The starting design is a nanobody of 120 residues, set against a Rap1a immunity protein domain-containing protein from Oxalicibacterium flavum.

Target: MQMLLVGSFNTFALDGNYYHNVCNAKDAREGICVGFINGFMNGVSAQAYLTKQQKFFCLPEHVTTLQLIDLFKKQLRDEPQIRHLPSEVLFGGLLKDTFPCR

Starting nanobody: QVQLQESGGGLVQPGGSLRLSCAASGSVGRLDIMGWYRQDPGKGRELVALIFYDGIPLYAGSVKGRFTISRDNAKNTVYLEMSSLKPEDTAVYYCNAVQKIGPGRFASFWGQGTQVTVSS

Modelled complex:
């Protein structure tokens, strides 16, 4: 039991290098990028709802998933020196910087 | 420019403990994220732990519960307390710091690494 939980998720970090490759792929791997963005946004929304807390970013109405993907791809392209960070840290930081509250 | 200096590596037996330190010097502003990576033989560098400026940590699953990361913002220093060490933890451990330098702009700095060897 212990081995499955630790070994399966720990061996290969899903970082900026991973998503730089899959978000720019010209095949079915592009779906992994979409899934990450949507999963992240849904997870943050669910956490905010369940804890009755404000999100750490303030998304304007009408910002689309494609727009968010383009922003993430730009960050990964332009800032290779941080691609080693976990993808959630990278994307969360991008949202906070791009869509600050107040 | 920021320079990072690791210390505390060495040789220990399985089940042993070590404490790594990494001190930042130079033109040190706020270091938004500090962390530890390791390089296993035959693999690239992998995340061990990182810590945000406010003290919130993030751990790789393989070390959670055995390693503790902490930081002292006044000293610009990050620590890694390693316990219950296993031969699989044998690696060169690298300190990393990430500094926000503008909207969407970051600098990243690496130490030279410190060897940790866990041998039975």
């Amino acid at each position: 039991m212990q081995m499955l939980l630790v070994g399966s998720f720990n061996t290969f970090a899903l970082d900026g290098n991973y998503y730089h490759n899959v978000c720019n792929a010209k095949d079915a791997r592009e779906g992994i990028c979409v899934g990450f963005i949507n999963g992240f946004m849904n997870g943050v929304s669910a956490q905010a709802y369940l804890t009755k807390q404000q999100k750490f970013f303030c998304l304007p109405e009408h910002v689309t998933t494609l727009q968010l993907i383009d922003l993430f791809k730009k960050q990964l392209r332009d800032e290779p020196q941080i691609r080693h960070l976990p993808s959630e840290v990278l994307f969360g930081g991008l949202l906070k910087d791009t869509f600050p509250c107040r | 420019q920021v320079q990072l200096q690791e210390s505390g590596g060495g040789l220990v037996q399985p089940g042993g403990s070590l404490r790594l330190s990494c001190a930042a010097s130079g033109s040190v502003g706020r270091l938004d994220i500090m962390g530890w990576y390791r390089q296993d033989p035959g693999k690239g560098r992998e995340l061990v732990a990182l810590i945000f400026y406010d003290g919130i940590p993030l751990y790789a699953g393989s070390v959670k519960g055995r390693f503790t990361i902490s930081r002292d913002n006044a000293k610009n220093t990050v620590y890694l307390e390693m316990s219950s060490l296993k031969p699989e933890d044998t690696a060169v451990y690298y300190c990393n710091a990430v500094q926000k330098i503008g909207p969407g702009r970051f600098a990243s700095f690496w130490g030279q690494g410190t060897q940790v060897t866990v041998s039975s």

Nothing here is measured: every structure and effect comes from a prediction model. Residues are numbered sequentially along each chain, not by an antibody scheme.

The nanobody sits mainly on a target loop that includes Q81, I82, H84, L85 and P86. Framework residues Y37 and W110 join N96 of CDR3 around the target's H84. I33 of CDR1 and V98 of CDR3 meet L85, while framework L47 and L50 of CDR2 cover P86. F52 and K100 of the binder reach the target's helical residues V89 and D97, respectively. Each mutant is compared with the incumbent, the best design so far, which at first is this one.

## Mutant 1: K100R/F106Y

Both substitutions are in CDR3. K100 forms a salt bridge with the target's D97, while F106 rests against I82 and hydrogen-bonds through its backbone to Q81. The mutant is a far poorer predicted binder, with no reliable placement on the target. Both changes look conservative, but either the bulkier guanidinium group or the added hydroxyl may be hard to accommodate.

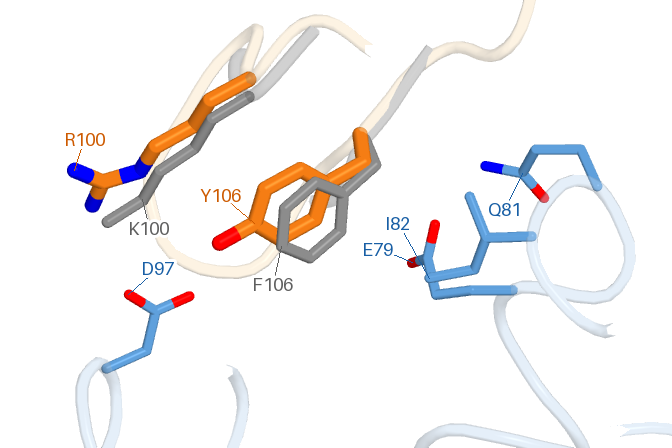
K100R/F106Y overlaid on the incumbent near the target's E79, Q81, I82 and D97, with old side chains gray, new ones orange and target residues blue. Each close-up shows one of several predicted models, with close polar atoms joined by dashes; the text counts only contacts that most of the models share.

## Mutant 2: L50S/V98L

L50 of CDR2 lies against the target's P86, and V98 of CDR3 against I82 and L85. The predicted effect is strongly negative, and the model settles on no binding mode. Serine gives up nonpolar surface, while leucine is longer than valine and branches farther out. Either could spoil the fit.

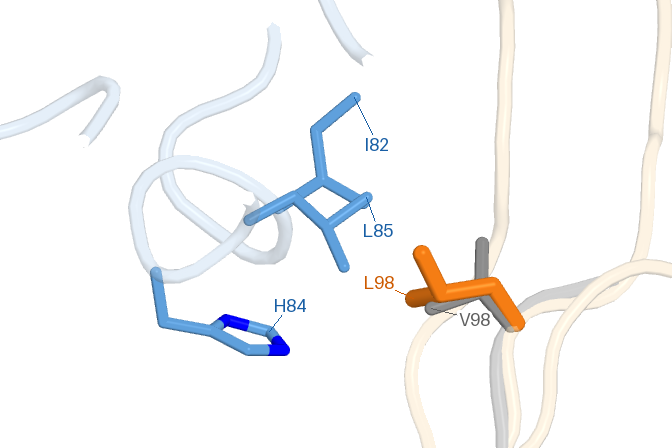
V98L overlaid on the incumbent, beside the target's I82, H84 and L85.

## Mutant 3: K100R/G104L

K100 pairs with the target's D97, while G104, also in CDR3, only grazes E79 and D97. The combination is predicted to be harmless but no real gain, so the incumbent stays. R100 keeps the salt bridge. L104 packs against the target's L94 and D97 and makes a backbone hydrogen bond to D97. The contacts do not explain why these additions bring no benefit.

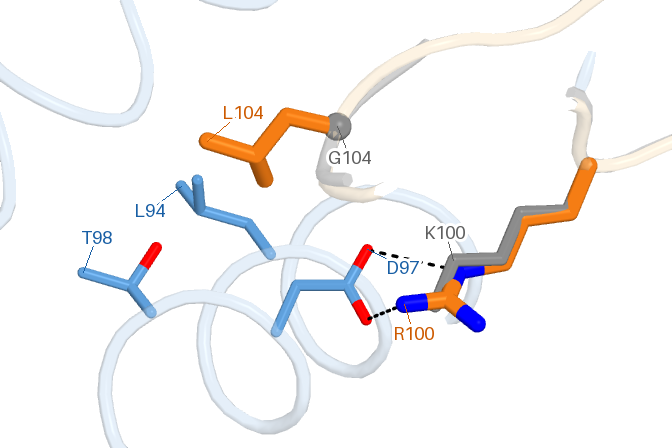
K100R/G104L with the target's L94, D97 and T98.

## Mutant 4: V98G/F106M

Binder residues V98 and F106 both touch the target's I82, with V98 also reaching L85. This mutant is predicted to bind much worse, and its position is uncertain. Removing one side chain and trading a rigid ring for a flexible chain plausibly weakens the nonpolar cover over I82, though the two effects cannot be separated.

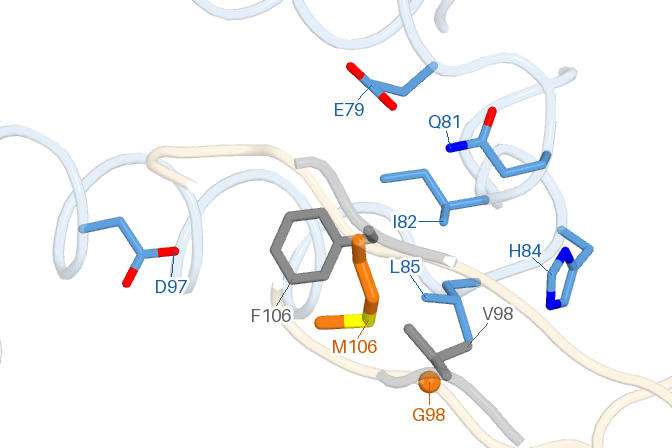
V98G/F106M among the target's E79, Q81, I82, H84, L85 and D97.

## Mutant 5: S108D

S108 of CDR3 sits against the target's Q81 and hydrogen-bonds to its backbone. The substitution is predicted to be very harmful, leaving no trustworthy complex. A serine hydroxyl can donate a hydrogen bond to a backbone carbonyl, whereas aspartate normally cannot. Losing a donor and introducing a charge at close quarters may account for the result.

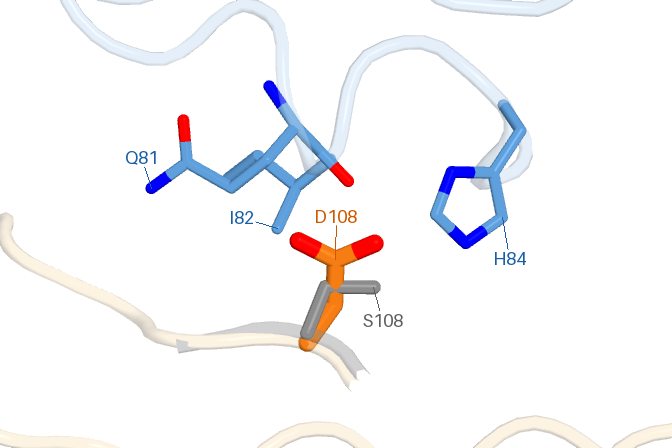
S108D overlaid on the incumbent, near the target's Q81, I82 and H84.

## Mutant 6: N96R

N96, at the base of CDR3, both touches and hydrogen-bonds to the target's H84. The mutant is far inferior by the score and cannot be placed with confidence. The binder's Y37 and W110 already surround that histidine, so a long, charged arginine probably lacks room.

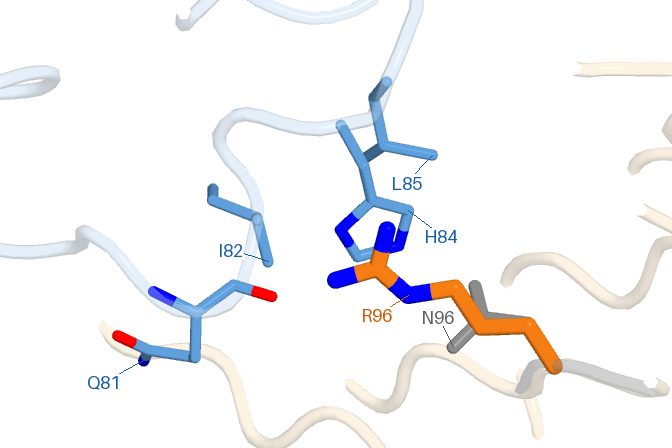
N96R overlaid on the incumbent, with the target's Q81, I82, H84 and L85.

## Mutant 7: F52W

F52 of CDR2 leans on the target's helical V89. The mutant is a poorer predicted binder, though the drop is less severe than for S108D or N96R. Again no dependable pose emerges. Tryptophan is still aromatic, so the size or shape of its double ring is the likely difficulty.

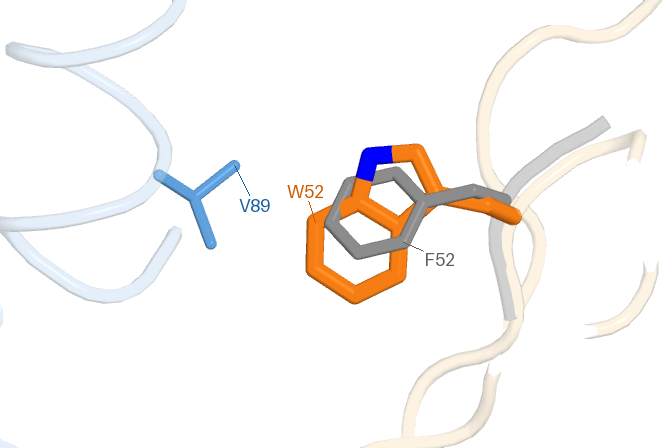
F52W beside the target's V89.

## Mutant 8: G102A/G104L

Of these two CDR3 glycines, G102 has no lasting contact with the target, and G104 merely brushes E79 and D97. The predicted effect is strongly positive, and this mutant becomes the incumbent, carrying both substitutions forward.

A102 still makes no consistent contact. L104 packs against the target's L94 and D97, with a backbone hydrogen bond to D97. It did the same in mutant 3 without a gain, so those contacts cannot be the whole story. Glycine permits many backbone conformations, and replacing two may steady the loop in a shape that presents leucine to the helix. Neither substitution is tested alone, so the credit belongs to the pair.

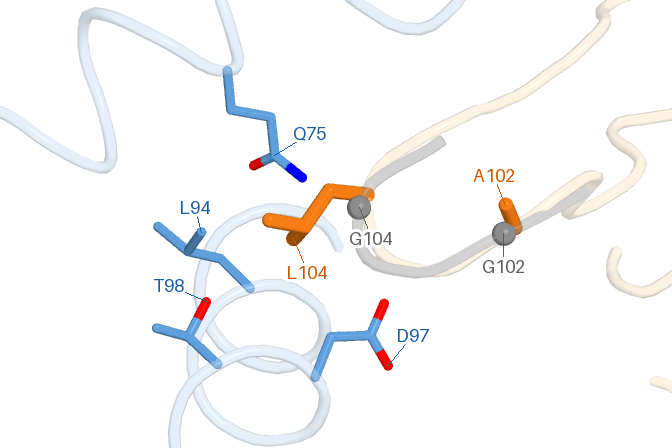
G102A/G104L with the target's Q75, L94, D97 and T98.

## Mutant 9: L50D/S108G

In the new incumbent, L50 touches both L85 and P86 of the target, and S108 retains its hydrogen bond to the backbone of Q81. The mutant is predicted to bind far worse, with no clear docking position. Aspartate brings charge to a nonpolar patch, and glycine removes the hydroxyl at 108. Either might be enough.

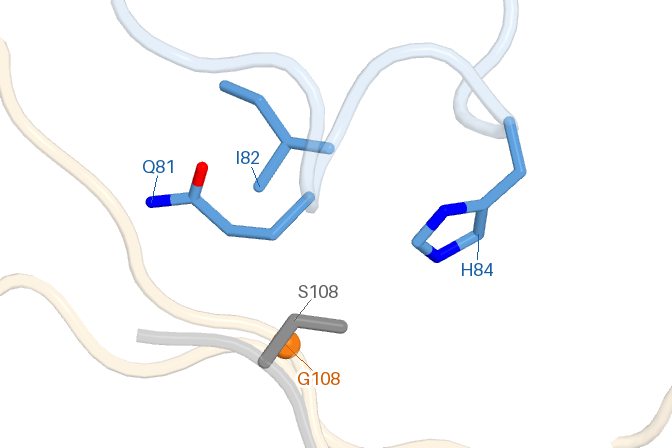
S108G overlaid on the incumbent, near the target's Q81, I82 and H84.

## Mutant 10: N96A/K100R

N96 hydrogen-bonds to the target's H84, and K100 pairs with D97. Together the substitutions are predicted to be very harmful, and the pose becomes unreliable. Since arginine kept the salt bridge in mutant 3, suspicion falls on alanine, whose side chain cannot hydrogen-bond to H84. N96A is not isolated, however.

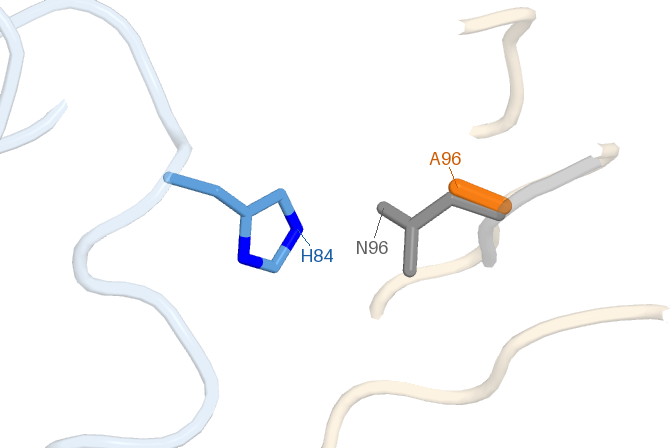
N96A overlaid on the incumbent, beside the target's H84.

## Mutant 11: V98W

V98 nestles against the target's I82 and L85. By the score, the tryptophan mutant is greatly inferior, and no convincing complex forms in the model. The large indole probably overfills a space suited to valine. A nonpolar patch does not necessarily reward a larger nonpolar residue.

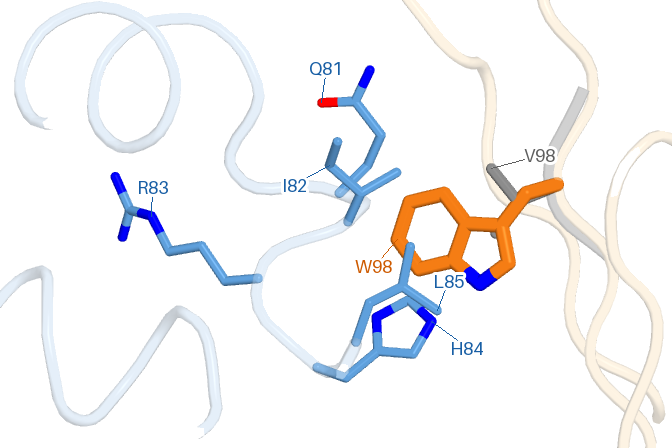
V98W overlaid on the incumbent, with the target's Q81, I82, R83, H84 and L85.

## Mutant 12: L104E/F106L

L104 lies against the target's L94 and D97. F106 now touches E79 and I82 and makes backbone hydrogen bonds to E79 and Q81. The mutant is a much poorer predicted binder and adopts a different pose. E104 only skims the target's Q81, while L106 meets I82 and L85 and bonds through its backbone to H84. Repulsion between glutamate and D97 could drive the move, though losing the ring at 106 may contribute.

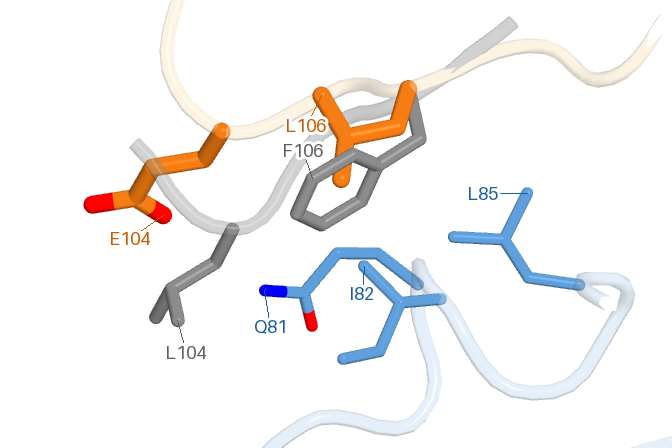
L104E/F106L with the two binders superposed, near the target's Q81, I82 and L85.

## Mutant 13: V98Q

Here the valine against the target's I82 and L85 becomes glutamine. The predicted effect is large and negative, with the nanobody's placement left in doubt. Glutamine is longer and polar, and these two aliphatic side chains offer its amide no hydrogen-bond partner, which likely makes burial costly.

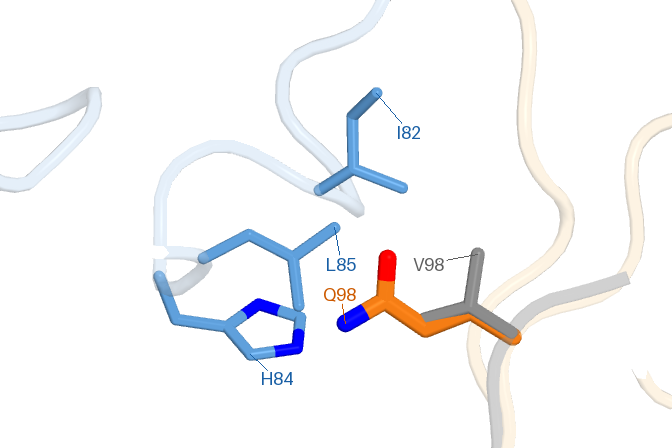
V98Q overlaid on the incumbent, beside the target's I82, H84 and L85.

## Mutant 14: F106H

The ring of F106 rests on the target's E79 and I82, and its backbone bonds to E79 and Q81. The mutant is predicted to bind better and takes over as incumbent. H106 preserves all these contacts and adds a side-chain hydrogen bond to E79.

Histidine seems to suit a spot that is partly nonpolar and partly acidic, offering a flat ring with a donor built in. Tyrosine also has a donor, but farther out on a longer side chain, and it appears only alongside another substitution, in mutant 1.

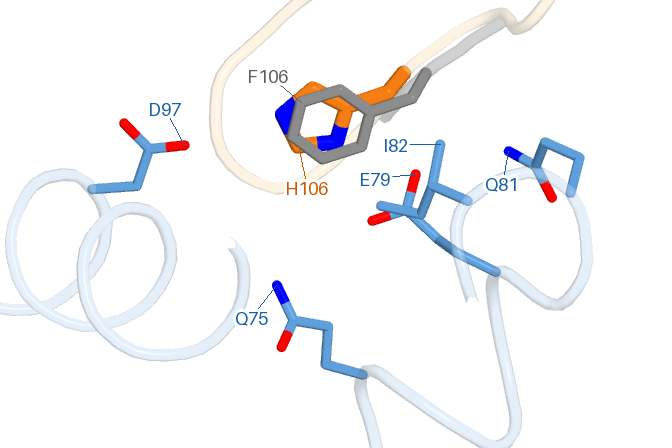
F106H with the target's Q75, E79, Q81, I82 and D97.

## Mutant 15: P103K

P103 of CDR3 touches the target's D97. The substitution is predicted to be harmless, with no clear advantage, and is not kept. K103 makes only glancing contact with the target's D97 and P100. A positive charge near an aspartate does not guarantee a salt bridge, and this lysine probably stays largely in solvent.

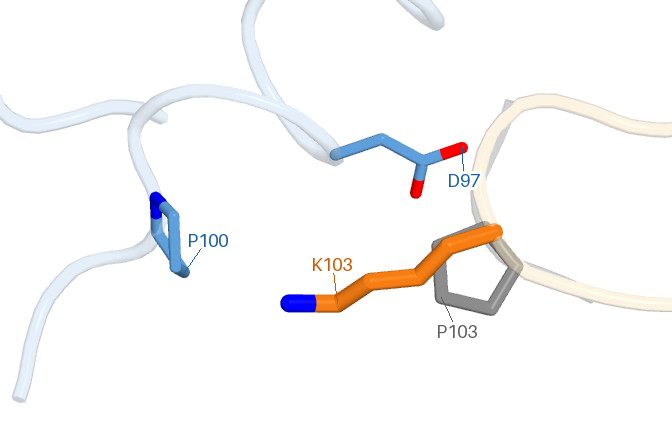
P103K near the target's D97 and P100.

## Mutant 16: K100R/P103K

Both old residues meet the target's D97, K100 by a salt bridge and P103 by packing. The mutant is about level with the incumbent by the score, so nothing changes. R100 maintains the bridge, and K103 again hardly reaches the target's D97 and P100. The second positive charge appears to add little.

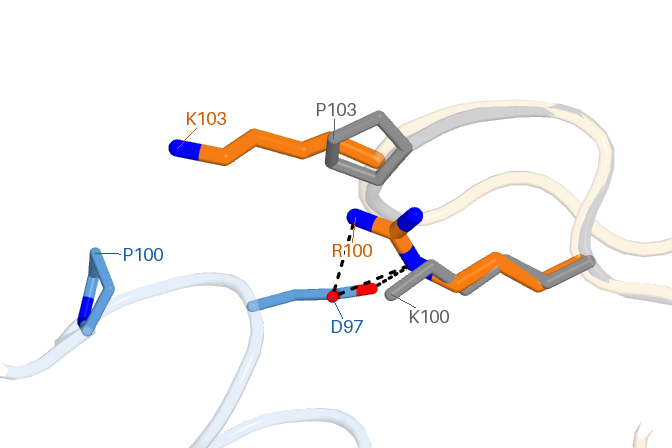
K100R/P103K with the target's D97 and P100.

## Mutant 17: V98F/R105H

V98 contacts the target's I82 and L85, while R105 of CDR3 only brushes E79. This mutant is predicted to bind much worse. F98 still meets I82 and L85, and H105 remains marginal, but the pose shifts. The binder's I33 loses the target's L85, and L104 loses L94. The bulky phenyl ring may prop the surfaces apart, although a contribution from R105H cannot be excluded.

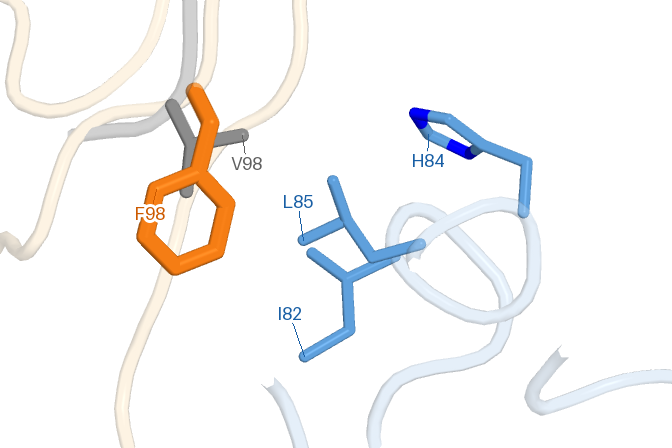
V98F beside the target's I82, H84 and L85.

## Mutant 18: V98I

Isoleucine adds one carbon to the valine facing the target's I82 and L85. The predicted effect is neutral, and valine stays. I98 keeps both contacts, though the binder's I33 no longer touches L85. Isoleucine shares valine's branching at the beta carbon, which may explain why it is tolerated when the other replacements here, alone or in pairs, fare so badly.

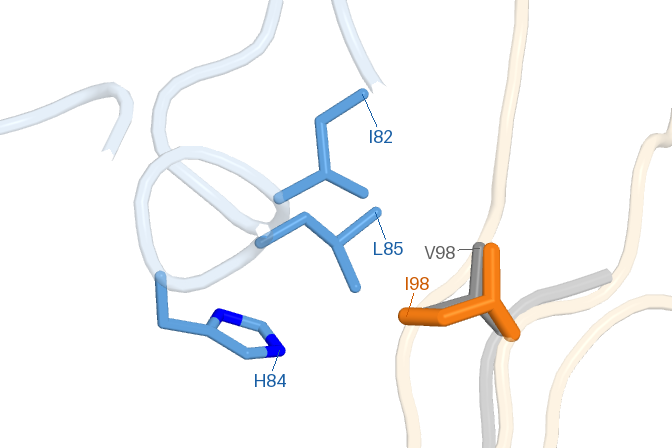
V98I beside the target's I82, H84 and L85.

## Mutant 19: K100R

The lysine paired with the target's D97 now changes on its own. The mutant is neither a better nor a poorer predicted binder, and the incumbent stands. R100 makes the same salt bridge, so either positive side chain seems to serve. This points toward F106Y and N96A as the trouble in mutants 1 and 10, although the backgrounds differ.

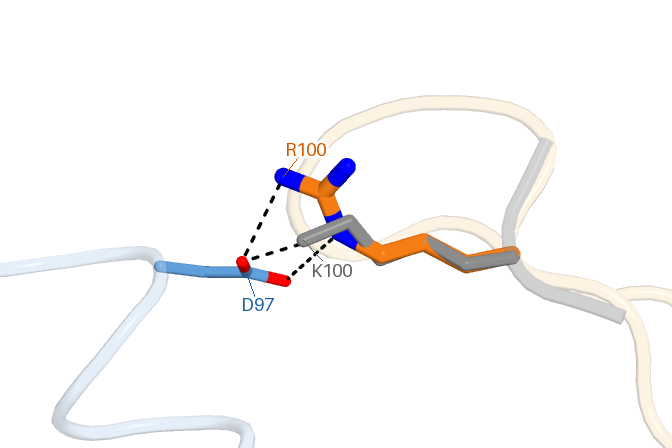
K100R with the target's D97.

## What the target wants

The best design overall is mutant 14, which carries G102A/G104L/F106H. It is a far better predicted binder than the start, and its interface is modelled with confidence.

Final nanobody: QVQLQESGGGLVQPGGSLRLSCAASGSVGRLDIMGWYRQDPGKGRELVALIFYDGIPLYAGSVKGRFTISRDNAKNTVYLEMSSLKPEDTAVYYCNAVQKIAPLRHASFWGQGTQVTVSS

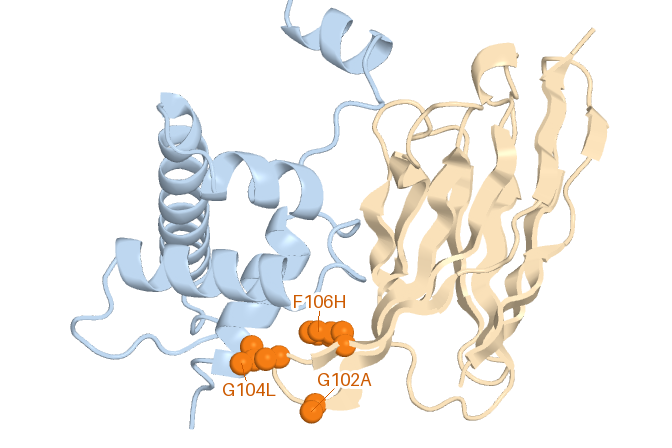
The whole final complex, with the target pale blue, the binder pale orange and the side chains of G102A/G104L/F106H as orange spheres.

The predictions favor a close fit around the target's loop. Binder position 98 needs a compact, beta-branched nonpolar residue, valine or isoleucine, against I82 and L85. Position 96 favors asparagine for its hydrogen bond to H84, and position 108 favors serine for its bond to the backbone of Q81. Around these, the final model keeps Y37 and W110 on the target's H84, I33 on L85, and L47, L50 and L58 on P86. Phenylalanine is preferred to tryptophan at 52, opposite V89.

The predicted gains lie in CDR3. Histidine at 106 combines packing on the target's I82 with a hydrogen bond to E79. Leucine at 104, together with alanine at 102, extends the interface onto L94 and D97. Lysine or arginine at 100 supplies the salt bridge to D97, while position 103 accepts proline or lysine.

The predictions argue against bulk at 96 or 98, a polar amide at 98, and aspartate at 108. On the weaker evidence of paired substitutions, they also discourage polar residues at 50, an acid at 104, and stripping back the side chains at 96, 98 or 108.